Target, an HTH-like domain-containing protein from Pseudomonadota: MAITTTLASIGEALEKSPRNGYVAELHLQVIKHHNALQNVTGKEFCEGLGIGTSFGTEFAKMKKIAPRLIQAGLDVDKL

Starting antibody Fv, with heavy (HC) and light (LC) chains each numbered sequentially: VH: EVQLVESGGGLVQPGGSLRLSCAASEFTLGKRIMSWVRQAPGKGLEWVSVILQGPPTYYADSVKGRFTISRDNSKNTLYLQMNSLRAEDTGVYYCARDTKSGIDYWGQGTLVTVSS VL: DIQMTQSPSSLSASVGDRVTITCQASQDISNDLNWYQQKPGKAPKLLIFDASKLQTGVPSRFSASGSGTDFTFTISSLQPEDIATYYCHQDKVLPSTFGQGTRLEIK

A model of the two together, with the target as the first chain:
């Protein structure tokens, strides 16, 4: 399913990020993959990745802003 | 180098149970998406189950309710508990490291034979 | 579930031949398509991922292309060690599914 492939990609990106860039990378990854994450709850996202449930708020925020960023010209394939 | 070593296969009667193990080396299994894939004799590959980086698990319809995937991070080991076994469960069971870029490492497989 | 249909089921070719195997998905899977090689008695080995990207250590005679529903796998110059069964695999949707396999033999 798209969620497993998507979570594998996001997990790898988070693992490679510097510690002081972890949350920034999380934000970018949720925006990059927002289409695949449309039917994924913040709880499912955090549990799937094995990260703290407090990141559910960040997940929801980034899913909410992603469409407008893309409409404005953001190319998610370059993220 | 990454290695996945399965064990626990064998001959079992229909309705029986078996637990497969997969020991991982050179990576932390608990931080990866891991799968079981099986292959009936002379047949193709069939995905069986996956466990995500966290606790969530998913199963093929043919095994739901009978099989349970799990892991023990302290032993860096993946498990497949197989209950209520049927003849159609016969095959080689591969432990698989599942990535965005396909399954990049496979174990050598362990044979499960379900026969009266 | 997404059905993956490979063609042909088997083929024989000579060393040096160009070999083409096709894979068709029952619905759009973008580029979430992988190719594996399985030699007799061995585990599968990943050759191609994301429809066209060559896995590290895989010889350049292997290539693949496609997106959506129609995918092609090619061996540009068949070598004796390429005797195997080849599988396509979609990982866009659970359950992930494999094609039926293509058995490749050398004449």
């Amino acid at each position: 399913m798209a969620i497993t492939t998507t979570l594998a990609s996001i997990g790898e990106a988070l693992e490679k990020s510097p510690r002081n860039g972890y949350v920034a990378e999380l934000h970018l990854q949720v925006i990059k993959h927002h289409n695949a994450l449309q039917n994924v709850t913040g709880k499912e996202f955090c549990e799937g990745l094995g990260i703290g449930t407090s990141f559910g708020t960040e997940f929801a925020k980034m899913k909410k802003i992603a469409p407008r960023l893309i409409q404005a010209g953001l190319d998610v394939d370059k993220l | 180098e990454v290695q996945l070593v399965e064990s626990g296969g064998g001959l079992v009667q229909p309705g029986g149970s078996l637990r497969l193990s997969c020991a991982a080396s050179e990576f932390t299994l608990g931080k990866r998406i891991m799968s079981w894939v099986r292959q009936a004799p002379g047949k193709g590959l069939e995905w069986v189950s996956v466990i995500l980086q966290g606790p969530p698990t998913y199963y093929a319809d043919s095994v739901k309710g009978r099989f349970t995937i799990s892991r023990d991070n302290s032993k860096n080991t993946l498990y497949l508990q197989m209950n209520s076994l049927r003849a159609e469960d016969t095959g080689v069971y591969y432990c698989a490291r599942d990535t965005k870029s396909g399954i990049d490492y496979w174990g050598q497989g362990t044979l499960v034979t379900v026969s009266s | 579930d997404i059905q993956m249909t490979q063609s042909p089921s088997s083929l024989s070719a000579s060393v040096g031949d160009r070999v083409t195997i096709t894979c068709q998905a029952s619905q759009d899977i973008s580029n979430d398509l992988n190719w594996y090689q399985q030699k007799p008695g061995k585990a599968p080995k990943l050759l191609i991922f994301d429809a066209s990207k060559l896995q590290t250590g895989v010889p350049s005679r292997f290539s693949a292309s496609g997106s959506g529903t129609d995918f092609t796998f090619t061996i540009s110059s068949l070598q004796p060690e390429d005797i195997a069964t080849y599988y396509c695999h979609q990982d866009k949707v659970l359950p992930s599914t494999f094609g039926q396999g293509t058995r490749l033999e050398i004449k």

Every structure and outcome here reflects a prediction model's view of the interface, not a laboratory measurement.

## Trial 1

HC K100S shortens a CDR-H3 lysine that packs against target T5 and S9. The swap is predicted to be advantageous and becomes the parent, the running best design. The serine lies against target A8 and S9 and hydrogen-bonds to E12 through both backbone and side chain. A short hydroxyl-bearing residue probably fits this helix face better than a long, flexible one.

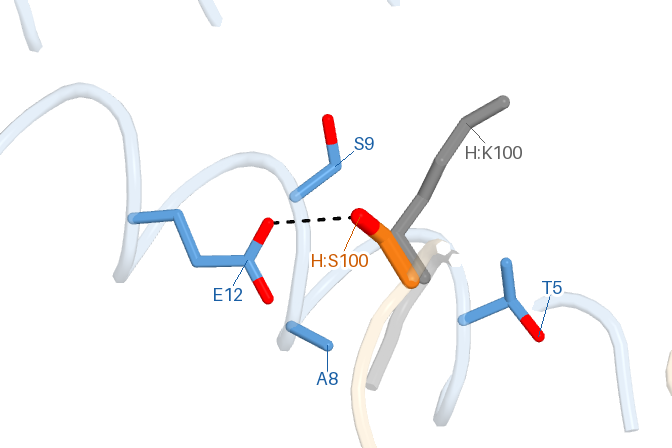
HC K100S with target T5, A8, S9 and E12; close-ups show old side chains in gray, new ones in orange and target residues in blue. In every panel, a dashed line is a polar contact in that particular model; the description keeps to bonds found in a majority of the models.

## Trial 2

In CDR-L3, LC D91E lengthens a residue whose backbone hydrogen-bonds to target T5, and LC V93T replaces one grazing target M1 and A2. Together they are predicted to be advantageous, and both are kept. LC E91 retains the bond, while LC T93 only brushes A2. These similar contacts do not explain the gain.

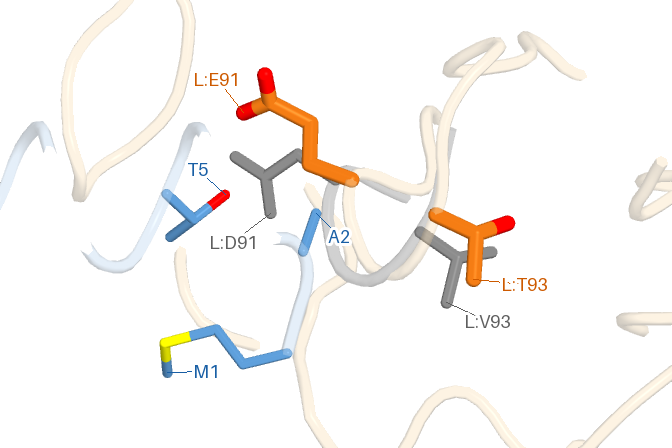
LC D91E and V93T with target M1, A2 and T5.

## Trial 3

The swaps are HC I33F, L52D and G54S. The isoleucine packs on target T4, L7 and A8, the leucine on T4 and G48, and the glycine shares a backbone hydrogen bond with G48. The set is predicted to be severely damaging and is dropped. No reliable pose emerges. Crowding by the ring, a charge in a packed site or loss of glycine's flexibility could each be responsible.

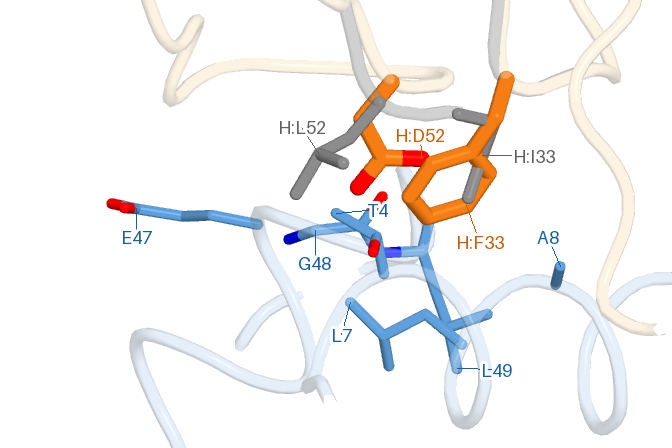
HC I33F and L52D, overlaid on the parent's pose, with target T4, L7, A8 and G48.

## Trial 4

HC Q53W replaces a CDR-H2 glutamine that touches target L7 and L49 and hydrogen-bonds to the backbones of L7 and G48. HC S100N changes the serine bonded to target E12. Predicted to be highly damaging, the pair is discarded. The model cannot place the antibody with confidence. Tryptophan may be too bulky between the two target leucines, and asparagine may miss the serine's bonding geometry.

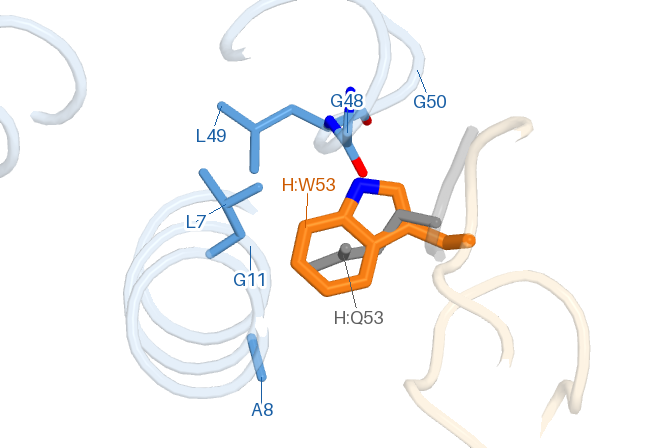
HC Q53W with target L7, G48 and L49.

## Trial 5

HC G54M and P56H alter the CDR-H2 turn, where the glycine bonds to target G48 and the proline rests on E47 and G48. LC L94A trims a leucine packed against target T4. The prediction is that this is very damaging, so the parent stands. The pose becomes uncertain. Glycine and proline often set a turn's shape, so the loop may be distorted, though the reduced cover over T4 could also matter.

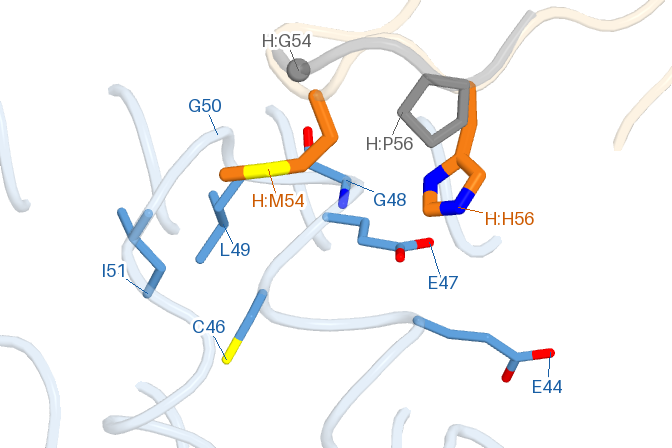
HC G54M and P56H, overlaid on the parent's pose, with target E47, G48 and L49.

## Trial 6

HC R32I replaces a CDR-H1 arginine salt-bridged to target E15, HC T99V a threonine skimming target A8 and E12, and LC L94Y the leucine on target T4. This combination is predicted to be strongly damaging and is not kept. No dependable complex results. Isoleucine cannot form the salt bridge, and tyrosine may crowd T4, but neither effect is isolated.

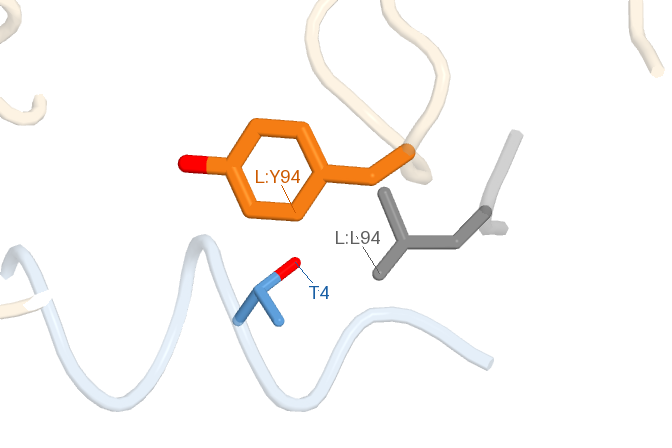
LC L94Y with target T4.

## Trial 7

LC K92D reverses the charge of a CDR-L3 residue joined to target A2 by a hydrogen bond between backbones. It is predicted to be tolerated, with no real change, and the parent stays. Aspartate makes the same bond, which presumably depends little on the side chain.

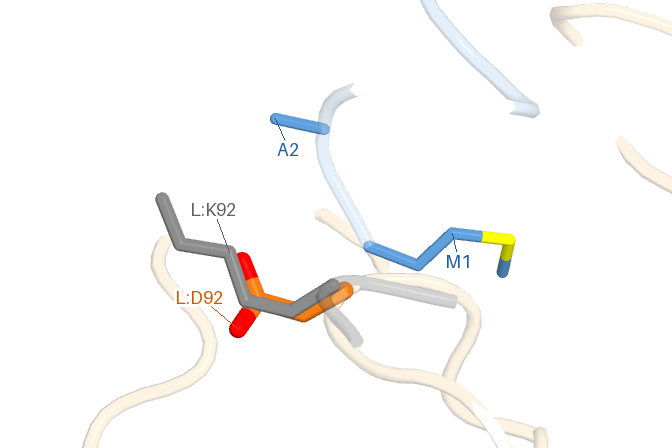
LC K92D with target M1 and A2.

## Trial 8

LC K92D returns at the bond to target A2, alongside HC I33V, which shortens the residue on target T4, L7 and A8, and HC S101K, at a site without steady contact. The trio is predicted to be advantageous and forms the new parent.

HC V33 packs only on target A8, which HC S100 leaves, and HC K101 still has no steady partner. LC D92 and D32 now hydrogen-bond to the backbone of target M1, and HC Y58 reaches target T4. A small resettling may let the acidic pair engage the target's N-terminus. Since LC K92D alone was neutral, the gain appears to need at least one HC swap.

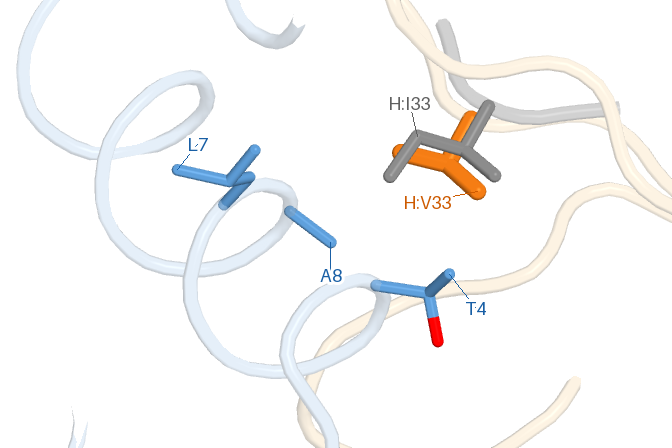
HC I33V with target T4, L7 and A8.

## Trial 9

HC V33E changes the valine on target A8, HC T99S a threonine lightly touching target T5, A8 and E12, and LC D32N the CDR-L1 aspartate that packs on and bonds to target M1. A heavily damaging result is predicted, and none is carried forward. The model finds no convincing pose. A carboxylate against a largely nonpolar helix patch is a plausible cause, as is lost charge near the N-terminus.

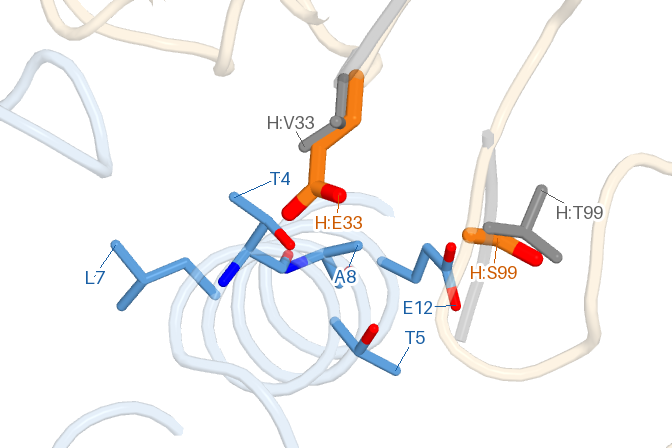
HC V33E and T99S, overlaid on the parent's pose, with target T4, T5, A8 and E12.

## Trial 10

HC V50H and T99K enlarge residues that graze the target, the first at T4 and the second at T5, A8 and E12. LC D92I replaces the aspartate bonded to target M1 and A2. The swaps are predicted to be severely damaging, leaving the parent in place.

HC H50 packs on target T4, HC K99 on E12, and LC I92 on M1 while keeping the A2 bond. However, both LC 92 and LC D32 lose their hydrogen bonds to M1. That loss, or crowding by the larger HC residues, may outweigh the added packing.

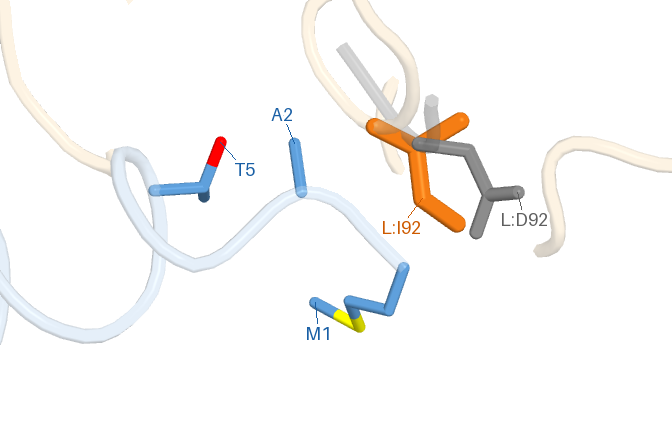
LC D92I with target M1, A2 and T5.

## Trial 11

In CDR-H2, HC G54S adds a side chain at the backbone bond to target G48, and HC Y58F removes the hydroxyl from a ring on target T4. Though chemically modest, the pair is predicted to be very damaging and is rejected. The placement is again uncertain. Every variant so far lacking HC G54 has fared badly, suggesting that the turn needs glycine, although HC Y58F may contribute.

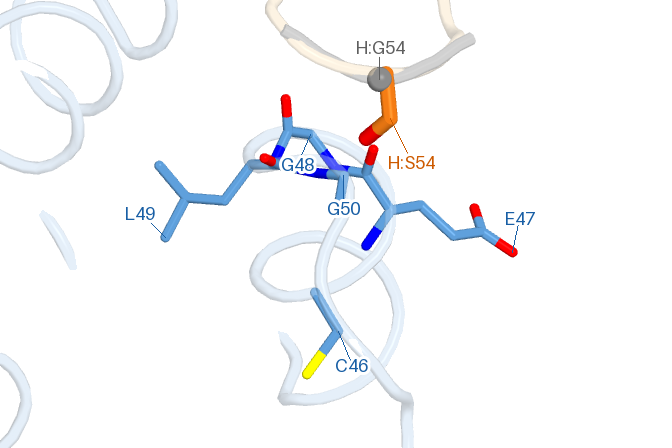
HC G54S, overlaid on the parent's pose, with target E47, G48 and L49.

## Trial 12

LC Q55N changes a CDR-L2 residue with no steady contact, and LC D92Y the aspartate bonded to target M1 and A2. The prediction has them tolerated, about level with the parent, which is retained. Tyrosine keeps only the A2 bond, LC E91 loses its bond to target T5, and HC V50 gains packing on target T4. The side-chain bond from LC 92 to M1 thus looks dispensable.

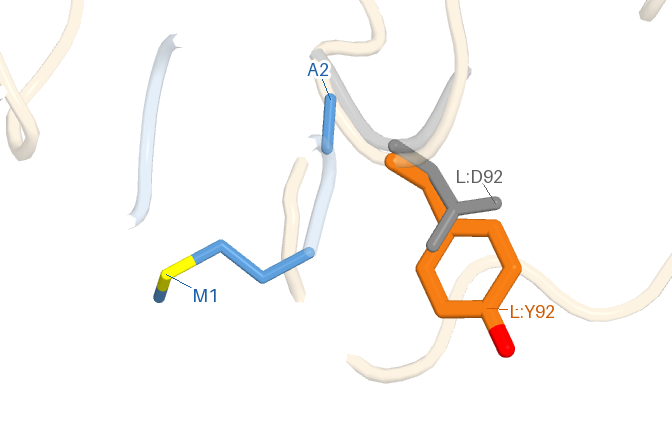
LC D92Y with target M1 and A2.

## Trial 13

HC R32K exchanges the basic partner of target E15, and HC D98H replaces a CDR-H3 aspartate brushing target A8. This pair is predicted to be advantageous and joins the parent.

The lysine preserves the salt bridge, and the histidine barely reaches A8. HC V50 gains packing on target T4 and HC Q53 on L7, while HC Y58 leaves T4 and LC E91 loses its bond to T5. Removing a negative charge near a helix bearing E12 and E15 might help, but the swaps are not tested separately.

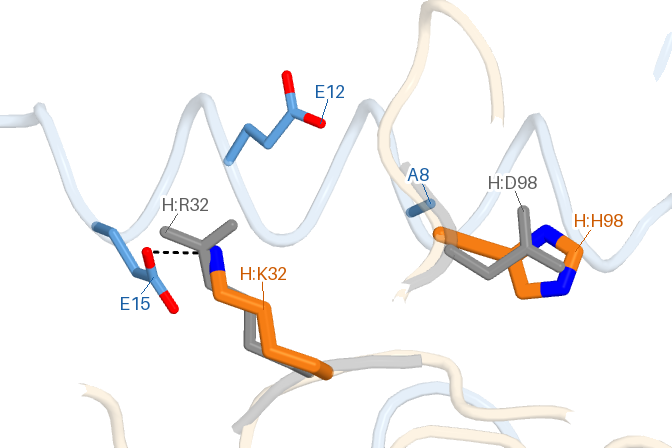
HC R32K and D98H with target A8, E12 and E15.

## Trial 14

HC G30S and LC N31T alter positions without steady contacts. LC E91I replaces a glutamate whose backbone now bonds to that of target A2. Predicted to be advantageous, all three are adopted. The isoleucine keeps that bond and packs on target T5, while the other two still make no steady contact. Nonpolar contact with threonine's methyl group is a possible reason, though indirect effects of the other swaps remain open.

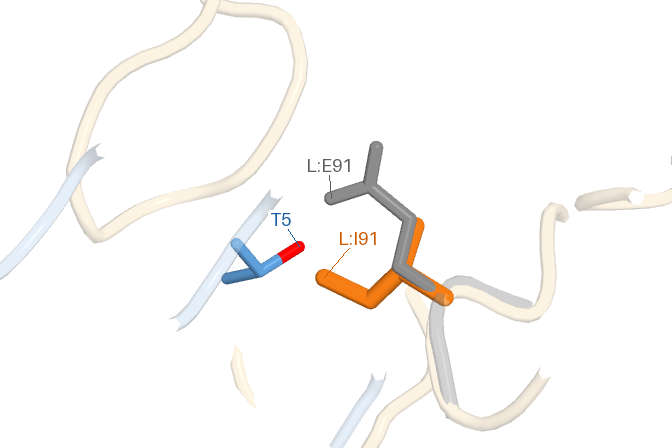
LC E91I with target T5.

## Trial 15

HC P55T replaces a proline grazing target E47. LC I91L and D92Y change the residues bonded to target A2, which also contact T5 and M1, respectively. The set is predicted to be tolerated, without gain, so the parent holds. Both A2 bonds survive, but the T5 packing and the bond from LC 92 to M1 disappear. HC T55 adds a backbone hydrogen bond with E47, perhaps offsetting those losses.

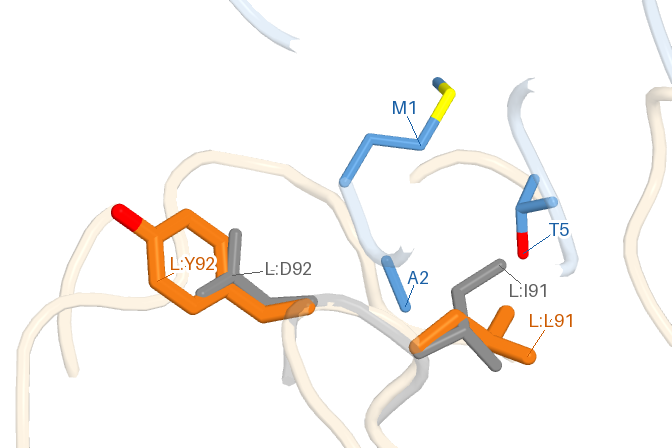
LC I91L and D92Y with target M1, A2 and T5.

## Trial 16

HC G54V replaces the glycine bonded to target G48, LC D32S the aspartate holding target M1, and LC I91L the isoleucine at target A2 and T5. The outcome is predicted to be highly damaging, and the swaps are dropped.

The pose shifts. HC V54 meets target V40, HC V33 reaches L7, and HC L52 reaches I3 and L7. HC 52, 53 and 54 all lose contacts with G48, HC K31 leaves E15, and LC S32 only skims M1. LC L91 keeps just the A2 bond. As LC I91L appeared in a tolerated set, the other two swaps are likelier causes.

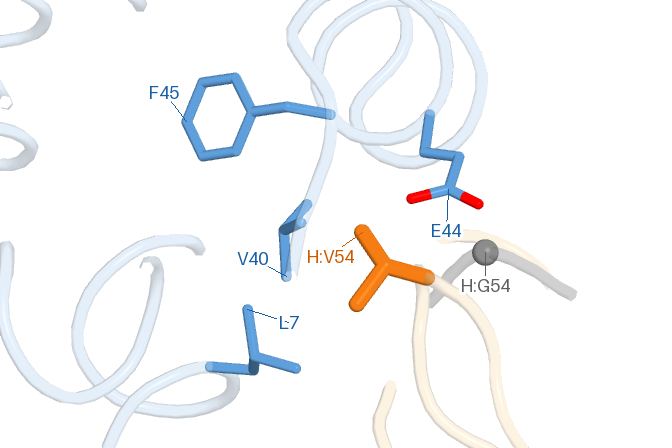
HC G54V, with the parent overlaid on the variant's pose, near target L7, V40, E44 and F45.

## Trial 17

LC I29V trims a residue with no steady contact. LC I91Y and D92Y put rings at the two positions bonded to target A2, whose side chains meet T5 and M1. These are predicted to be tolerated, with little difference, and the parent remains. Both A2 bonds persist and LC Y91 packs on T5, though LC Y92 lacks the M1 bond. This stretch seems to accommodate bulk because it binds largely through its backbone.

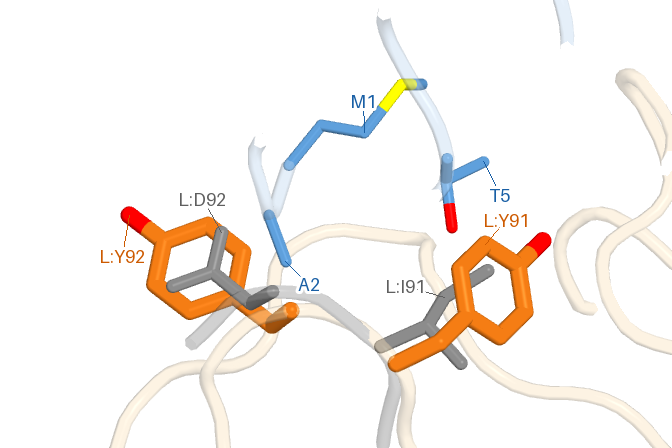
LC I91Y and D92Y with target M1, A2 and T5.

## The resulting design

The best design comes from trial 14. It has a confidently modelled interface and is predicted to be far better than the start: VH: EVQLVESGGGLVQPGGSLRLSCAASEFTLSKKVMSWVRQAPGKGLEWVSVILQGPPTYYADSVKGRFTISRDNSKNTLYLQMNSLRAEDTGVYYCARHTSKGIDYWGQGTLVTVSS VL: DIQMTQSPSSLSASVGDRVTITCQASQDISTDLNWYQQKPGKAPKLLIFDASKLQTGVPSRFSASGSGTDFTFTISSLQPEDIATYYCHQIDTLPSTFGQGTRLEIK

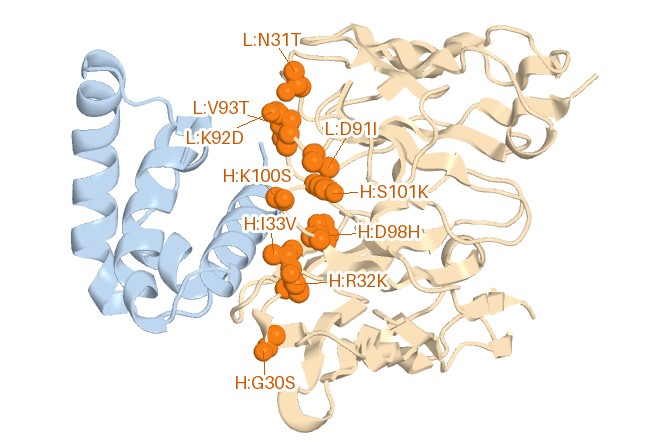
The whole final complex, with the target pale blue, the binder pale orange and side chains that differ from the start as orange spheres.

## What the target wants

Along the target's first helix, the predictions favor compact nonpolar side chains around T4, T5 and A8, supplied by HC V33, V50 and L52 and LC I91 and L94. The helix's acidic end suits a small hydrogen-bond donor at HC 100, serine facing E12, and a positive residue at HC 32 facing E15.

At target E47 to L49, they favor a CDR-H2 turn that keeps HC Q53, G54 and P56, with backbone bonds to G48 and the glutamine reaching L7. At the target's N-terminus, LC D32 holds M1, while LC 91 and 92 bond to A2 through their backbones and accept varied side chains.

The changes to avoid are replacing HC G54, putting acids or large rings into the packing around T4, L7 and A8, and removing the partners of E15 or M1 at HC 32 and LC 32. These cautions are inferences, since every damaging trial combines several swaps.